# Nanobody variants against a Clostridioides difficile GGDEF domain-containing protein

Target, a GGDEF domain-containing protein from Clostridioides difficile: MILFKRISNPTYTDFANTDYLTGLKNRNAFEIDMNNLNNSNLKNLISIISIDLDGLKKINDKFGHQTGDLYIKQASKIIQYVINKKYIVYRIGGDEYIIILKNLSHKEINNIINNINLKIVEENSTNELKLSMSIGYAIFDEKVDVSLFDTYRRADSQMYDNKRKINKQYQ

Starting nanobody, numbered sequentially along the chain: QVQLQESGGGLVQAGGSLRLSCVASGRIFSSNMVVWFRQAPGKERKFVAAIGNGLSAYAESVKGRFTISRDNAKNTVHLQMNSLKPEDTAVYYCHSLDVLFGEHYWGKGTQVTVSS

Computed backbone of the complex, before any changes:
Amino acid sequence: MILFKRISNPTYTDFANTDYLTGLKNRNAFEIDMNNLNNSNLKNLISIISIDLDGLKKINDKFGHQTGDLYIKQASKIIQYVINKKYIVYRIGGDEYIIILKNLSHKEINNIINNINLKIVEENSTNELKLSMSIGYAIFDEKVDVSLFDTYRRADSQMYDNKRKINKQYQ
Amino acid sequence: QVQLQESGGGLVQAGGSLRLSCVASGRIFSSNMVVWFRQAPGKERKFVAAIGNGLSAYAESVKGRFTISRDNAKNTVHLQMNSLKPEDTAVYYCHSLDVLFGEHYWGKGTQVTVSS
Repeated sequence: MILFKRISNPTYTDFANTDYLTGLKNRNAFEIDMNNLNNSNLKNLISIISIDLDGLKKINDKFGHQTGDLYIKQASKIIQYVINKKYIVYRIGGDEYIIILKNLSHKEINNIINNINLKIVEENSTNELKLSMSIGYAIFDEKVDVSLFDTYRRADSQMYDNKRKINKQYQ
Repeated sequence: QVQLQESGGGLVQAGGSLRLSCVASGRIFSSNMVVWFRQAPGKERKFVAAIGNGLSAYAESVKGRFTISRDNAKNTVHLQMNSLKPEDTAVYYCHSLDVLFGEHYWGKGTQVTVSS
């Protein structure tokens, strides 16, 4: 069941590009924005952070989908807090978030990711529902990427590599 | 290759102060997130404080009493612990996450004992 609701003033057409649960841009918006950037002169400036929520299926199975929805919203709030509207954040699947970044170094991207992890640790110290994210990123690299979708795939691959390395949840 | 070493623990009377240090050897970790955890006997490890880039966070139980800080030149993170209470008794661990390689580093811990 998908509930359609007013996402922002003043238009209802924005719901086609907005995730109703979190208010973030959705998969449709992500694909449109990626195609536009890929065909633009900004392509060489783009970096992508890929984020996967750990344990969402287990939370849904154990505590129900309403609790899973709270988990998703909490993750969204943390990401949006750190990003503070400087970059576009998408939720493109049940447990997957993407951030499109522009003109940032490895150090600047690492700082963003470190601050996301810091907020997770802080939230987990006061909440019973422990949040965990697996995070990867990639900077567009013309030597290995044909398109920004290749950059996304590399970010996604790093995220999964990090997921496999971390068996214990960051508390 | 990276090793974390905690120091500064010890025995202190309630109301006293201690300053813990976490020193990293190997690669420079000046931009890595560093977290202090503590573990009392028979209890789960709990978050105490964290420092990132431009942000710090504290567990509610230590807020206002503990201060985390970083000296990038010395690749060192400090935890200043004031107004210590017996419930602060624990082994204190520092932890660093290298997000580029997805590597977690832990120190061996330093004992803090607060007598009443």

All structures and outcomes here are computational predictions, not laboratory measurements.

## 1. Leu55 to Ser and Glu103 to Tyr

In the starting nanobody, Leu55 of CDR2 packs against target Asn115 and Leu118, and Glu103 of CDR3 forms a salt bridge with target Lys165. With these two mutations, predicted binding suffers, and the starting sequence remains the parent.

The variant cannot be placed reliably on the target. Serine offers little nonpolar surface and tyrosine lacks the negative charge, so either could be responsible.

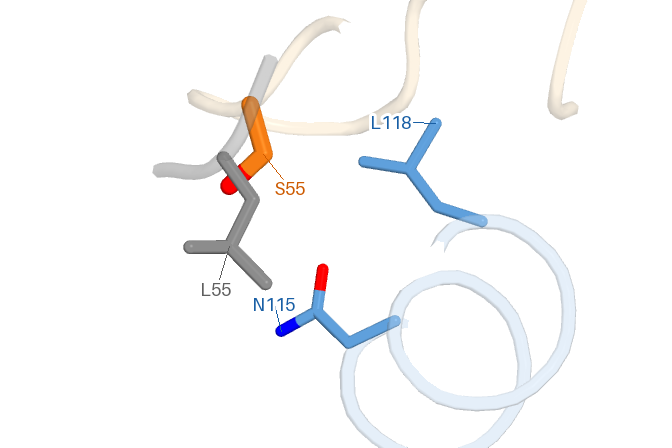
Leu55 to Ser beside target Asn115 and Leu118, with the old side chain in gray, the new one in orange and target residues in blue. The close-ups each come from a single predicted structure, whose polar contacts are dashed; the text counts only contacts that most of the models share.

## 2. Phe101 to Lys

Phe101, in CDR3, makes a backbone hydrogen bond to target Lys165. The prediction for this mutation is that binding goes up, and Lys101 is carried forward.

The lysine only grazes target Asn162 and Lys165, while binder His104 gains packing against target Tyr170. These contacts do not clearly explain the gain, although a polar side chain may suit an exposed position better than an aromatic ring.

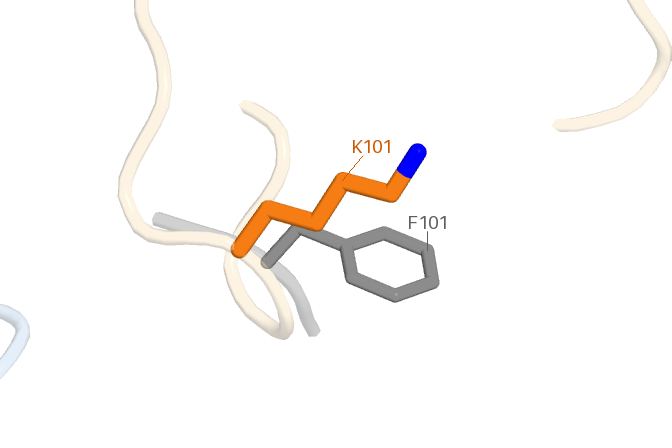
Phe101 to Lys, with no target residue near enough to be drawn.

## 3. Asn32 to Lys and Leu55 to Gln

Asn32, in CDR1, lies at the edge of contact with target Asn114, and Leu55 rests on target Asn115 and Leu118. Relative to the parent sequence, the variant is predicted to be a far poorer binder and is discarded.

No dependable pose emerges. Both polar replacements of Leu55 accompany a decline, suggesting that target Leu118 needs a hydrophobic partner, though neither is tested alone.

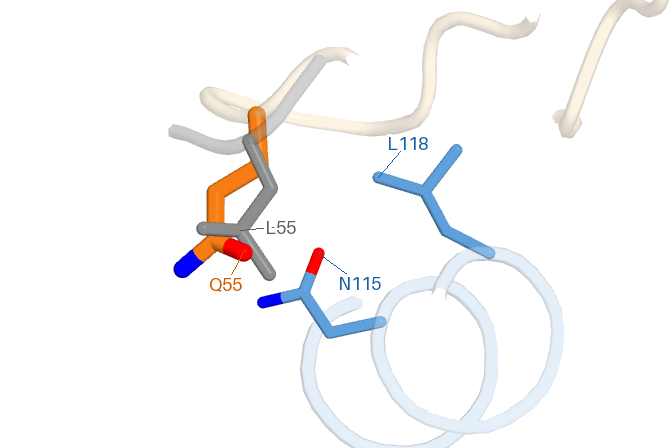
Leu55 to Gln, with target Asn115 and Leu118.

## 4. Ala50 to Leu and Asn53 to Arg

Within CDR2, Ala50 sits against target Leu118. Asn53 packs against and hydrogen-bonds to target Asn111, and makes a backbone hydrogen bond to target Asn115. Predicted binding under these mutations is severely impaired, so the parent sequence stands.

The binding mode becomes uncertain. Both new side chains are larger and may crowd the helical surface of the target, and arginine may be too long to reproduce the asparagine's hydrogen bonding.

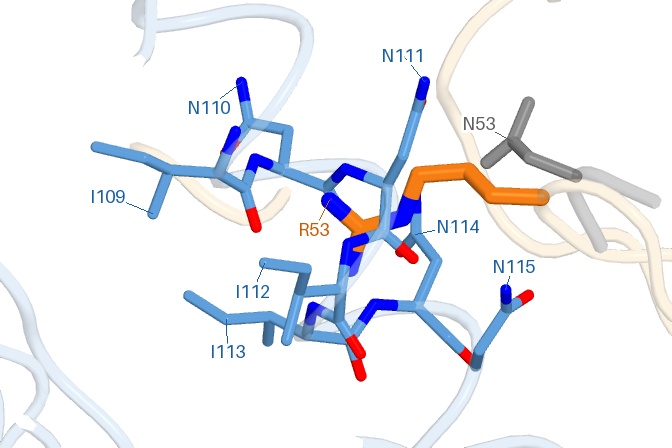
Asn53 to Arg, with the variant overlaid on the parent's pose beside target residues Ile109 through Asn115.

## 5. Met33 to Leu and Leu100 to Val

Met33 of CDR1 lies across target Asn114, Asn117 and Leu118, and Leu100 of CDR3 contacts target Tyr137. The pair merits attention because it greatly improves predicted binding, and the variant becomes the parent sequence.

Leu33 keeps the methionine's packing and adds a backbone hydrogen bond to target Asn114. Val100 gives up target Tyr137 and makes a backbone hydrogen bond to target Gln158. Binder Leu97 and Val99 gain packing on target Asn117 and Asn110, respectively. The more compact side chains may let both loops settle closer, but their contributions cannot be separated.

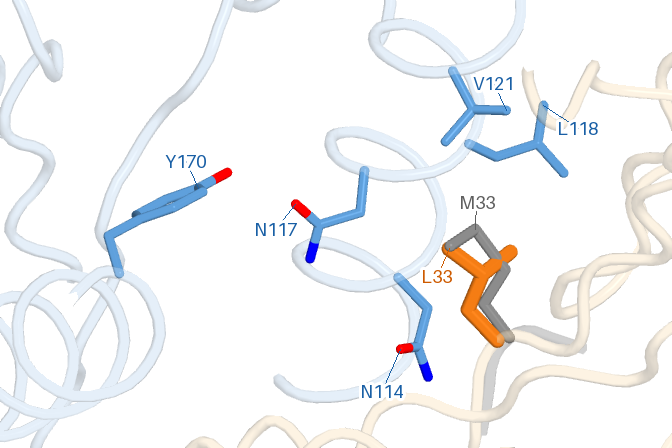
Met33 to Leu, with target Asn114, Asn117, Leu118, Val121 and Tyr170.

## 6. Gly52 to Met and Leu97 to Tyr

Gly52, in CDR2, just reaches target Asn115 and Leu118, while Leu97, in CDR3, packs against target Asn117. On these two mutations, the model finds that binding suffers heavily, and neither is kept.

There is no reliable complex to inspect. A long methionine may overfill the space beside the glycine, and the tyrosine adds bulk and a hydroxyl that could also interfere.

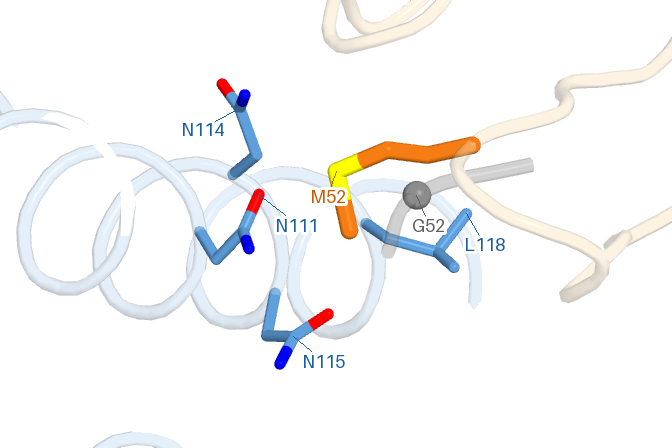
Gly52 to Met, with target Asn111, Asn114, Asn115 and Leu118.

## 7. Leu33 to His and Ala57 to Ser

Leu33 packs against target Asn114, Asn117 and Leu118, with a backbone hydrogen bond to the first. Ala57, in CDR2, touches target Leu118 and Glu122. The computed result is that binding is sharply down, leaving the parent sequence unchanged.

The model finds no convincing pose. Both mutations bring polar groups next to target Leu118, where burying them without hydrogen-bond partners would probably be costly.

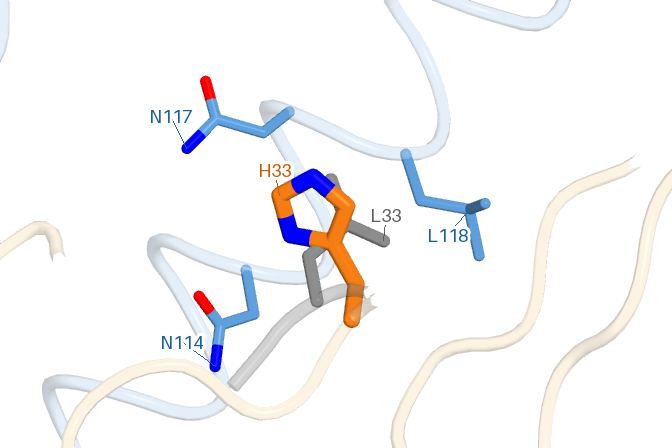
Leu33 to His, with target Asn114, Asn117 and Leu118.

## 8. Asn32 to Tyr and Leu97 to Asn

Asn32 has only marginal contact with target Asn114, whereas Leu97 rests on target Asn117. Compared with the parent sequence, the variant is predicted to be a roughly equivalent binder and is not adopted.

Tyr32 remains marginal, and Asn97 only brushes target Asn117. Binder Leu33 loses its backbone hydrogen bond, and binder Val99 its packing on target Asn110. These contacts appear dispensable, unless the mutations offset each other.

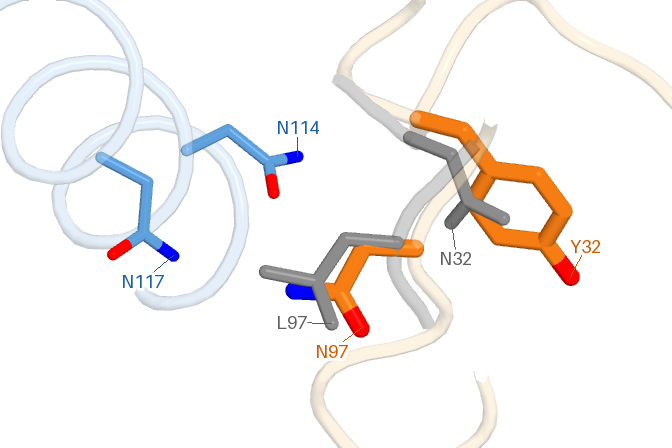
Leu97 to Asn and Asn32 to Tyr, with target Asn114 and Asn117.

## 9. Asn32 to Asp and Gly102 to Asn

Asn32 skims target Asn114, and Gly102 of CDR3 skims target Asn162 and Lys165. Modelled binding is improved under these mutations, and both enter the parent sequence.

Asp32 stays peripheral, but Asn102 packs against target Asn162 and hydrogen-bonds to its backbone. Binder Val35 gains contact with target Val121, and binder Val99 with target Asn114 and Asn117. Meanwhile, binder Leu33 loses its contacts with target Asn114, and binder Ala50 with target Leu118. The new amide plausibly anchors CDR3, although an effect of Asp32 cannot be excluded.

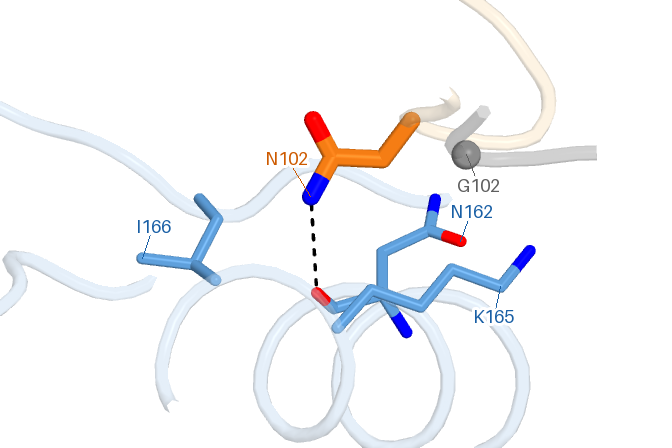
Gly102 to Asn, with target Asn162, Lys165 and Ile166.

## 10. Ser31 to Asp and Gly52 to Thr

Ser31, in CDR1, makes a backbone hydrogen bond to target Asn114, which Gly52 now only grazes. This pair is of interest because it improves predicted binding, and both mutations are carried forward.

Asp31 keeps the backbone bond and adds packing and a salt bridge with target Lys107. Thr52 packs against target Asn114, Asn115 and Leu118 and hydrogen-bonds to Asn115. Binder Leu33, Phe47 and Ala50 gain packing, while Val35, Val99 and Val100 lose some. Charge pairing may help, as may threonine's short side chain, whose methyl and hydroxyl suit this mixed surface without the length of methionine.

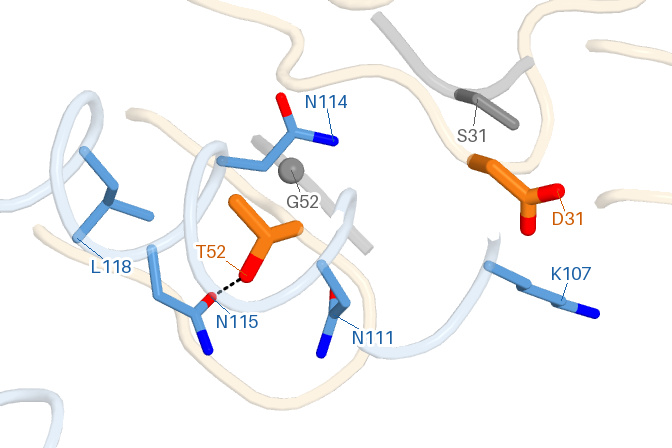
Gly52 to Thr and Ser31 to Asp, with target Lys107, Asn111, Asn114, Asn115 and Leu118.

## 11. Asp31 to Phe and Asn102 to Asp

Asp31 pairs with target Lys107 and bonds through the backbone to target Asn114, while Asn102 packs against target Asn162. For these mutations, predicted binding suffers, and the parent sequence is retained.

Phe31 keeps the packing on target Lys107 and the backbone bond but cannot form the salt bridge. Asp102 still rests on target Asn162. The lost charge pair is the most visible explanation, though the new charge at binder position 102 may contribute.

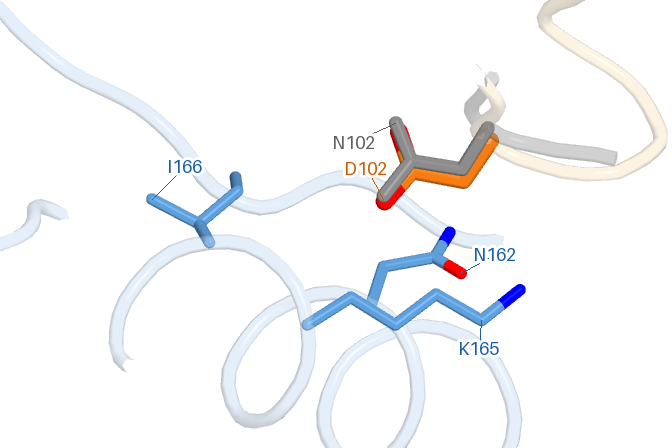
Asn102 to Asp, with target Asn162, Lys165 and Ile166.

## 12. Ala50 to Ile and Asn53 to Asp

Ala50 contacts target Leu118, and Asn53 now makes a backbone hydrogen bond to target Asn111. The prediction here is that binding is steeply down, and the variant is set aside.

Its position on the target is unresolved. As in variant 4, a larger residue at binder position 50 accompanies a charge at 53, so crowding and an unsuitable charge are both possible causes.

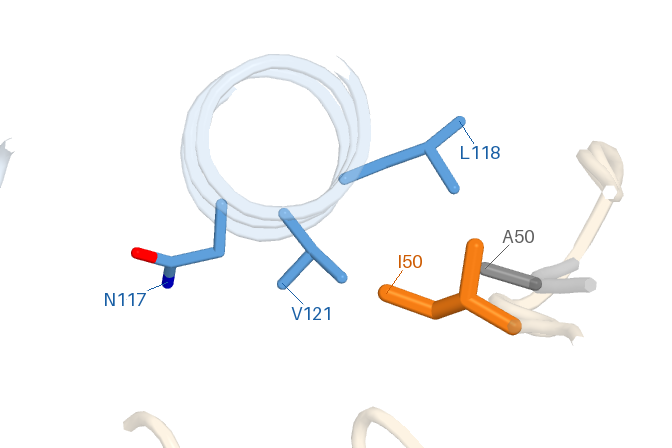
Ala50 to Ile, with target Asn117, Leu118 and Val121.

## 13. Leu33 to Val and Glu103 to Tyr

Leu33 spans target Asn114, Asn117 and Leu118, whereas Glu103 no longer has a persistent target contact. Against the parent sequence, the variant is computed to be a much poorer binder and is dropped.

Val33 no longer reaches target Asn117, and Tyr103 makes no lasting contact. Binder Thr52 loses packing on target Asn115 and binder Asn53 its bond to target Asn111, although binder Asn102 regains a hydrogen bond to the target Asn162 backbone. Valine may be too short here, but Tyr103 also appears in variant 1 and may share the responsibility.

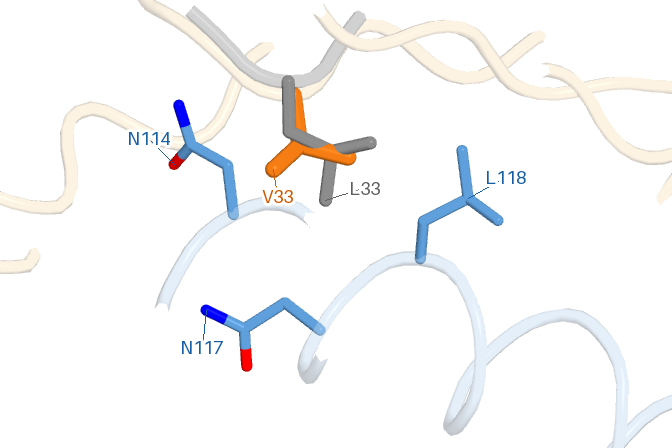
Leu33 to Val, with target Asn114, Asn117 and Leu118.

## 14. Asp32 to Gly and Leu97 to Phe

Asp32 makes glancing contact with target Asn114, and Leu97 packs against target Asn117. Predicted binding is essentially preserved under these mutations, and the parent sequence is kept.

Gly32 is similarly peripheral, and Phe97 lightly touches target Asn114 and Asn117. Both positions seem permissive. The tolerance of an aromatic ring at binder position 97 points toward Met52 as the problem in variant 6.

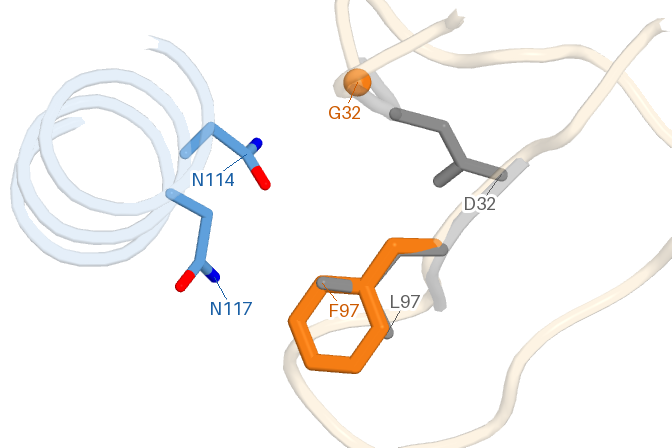
Leu97 to Phe and Asp32 to Gly, with target Asn114 and Asn117.

## 15. Leu33 to Glu and Ser56 to Gln

Leu33 covers target Asn114, Asn117 and Leu118, and Ser56 of CDR2 just meets Leu118. The pair is notable because it strongly impairs predicted binding, and it is not retained.

No trustworthy pose results. Burying a carboxylate beside target Leu118 is the likelier cause, consistent with the other polar replacement of Leu33, but Gln56 is not tested separately.

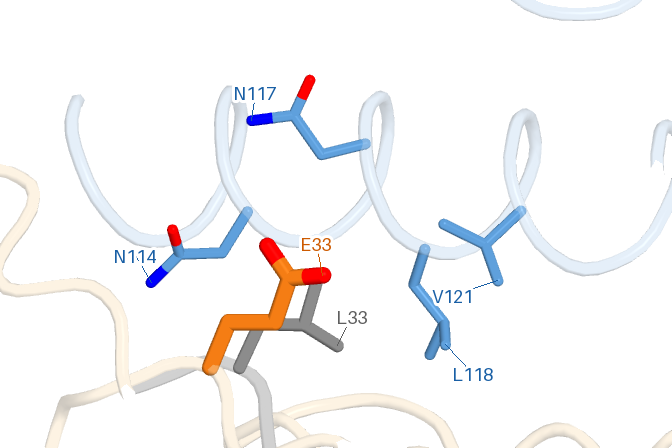
Leu33 to Glu, with target Asn114, Asn117, Leu118 and Val121.

## Final design and target preferences

The best design is variant 10, which has a confidently modelled interface and is predicted to bind far better than the starting nanobody. It carries Ser31 to Asp, Asn32 to Asp, Met33 to Leu, Gly52 to Thr, Leu100 to Val, Phe101 to Lys and Gly102 to Asn.

Final sequence: QVQLQESGGGLVQAGGSLRLSCVASGRIFSDDLVVWFRQAPGKERKFVAAITNGLSAYAESVKGRFTISRDNAKNTVHLQMNSLKPEDTAVYYCHSLDVVKNEHYWGKGTQVTVSS

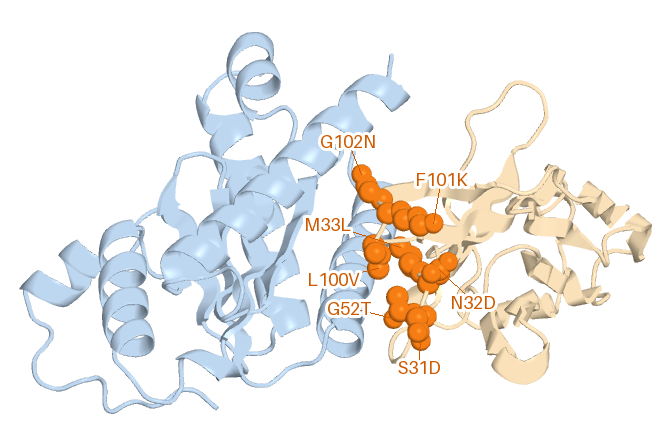
The final complex, with the target in pale blue, the binder in pale orange and side chains that differ from the start as orange spheres.

The predictions favor close nonpolar packing around target Leu118, supplied by leucines at binder positions 33 and 55 and alanines at 50 and 57. Framework Phe47 extends the binder's footprint over target Val121, Glu122 and Ser125, and binder Val99 covers target Asn110, Ile113 and Asn114.

Around this core, the predictions favor mostly short polar side chains on the binder: Asp31 opposite target Lys107, Thr52 at target Asn115, Asn53 at target Asn111 and Asn102 against target Asn162. Binder position 101, which makes a backbone hydrogen bond to target Lys165, does better with lysine than with phenylalanine, while positions 32 and 97 accept varied residues.

The changes to avoid, according to the predictions, are polar or shorter residues at binder position 33, polar residues at 55 or 57, bulk at 50, a long side chain at 52, charge at 53, loss of the acid at 31 and possibly tyrosine at 103. Each is inferred from paired mutations, so the individual assignments remain tentative.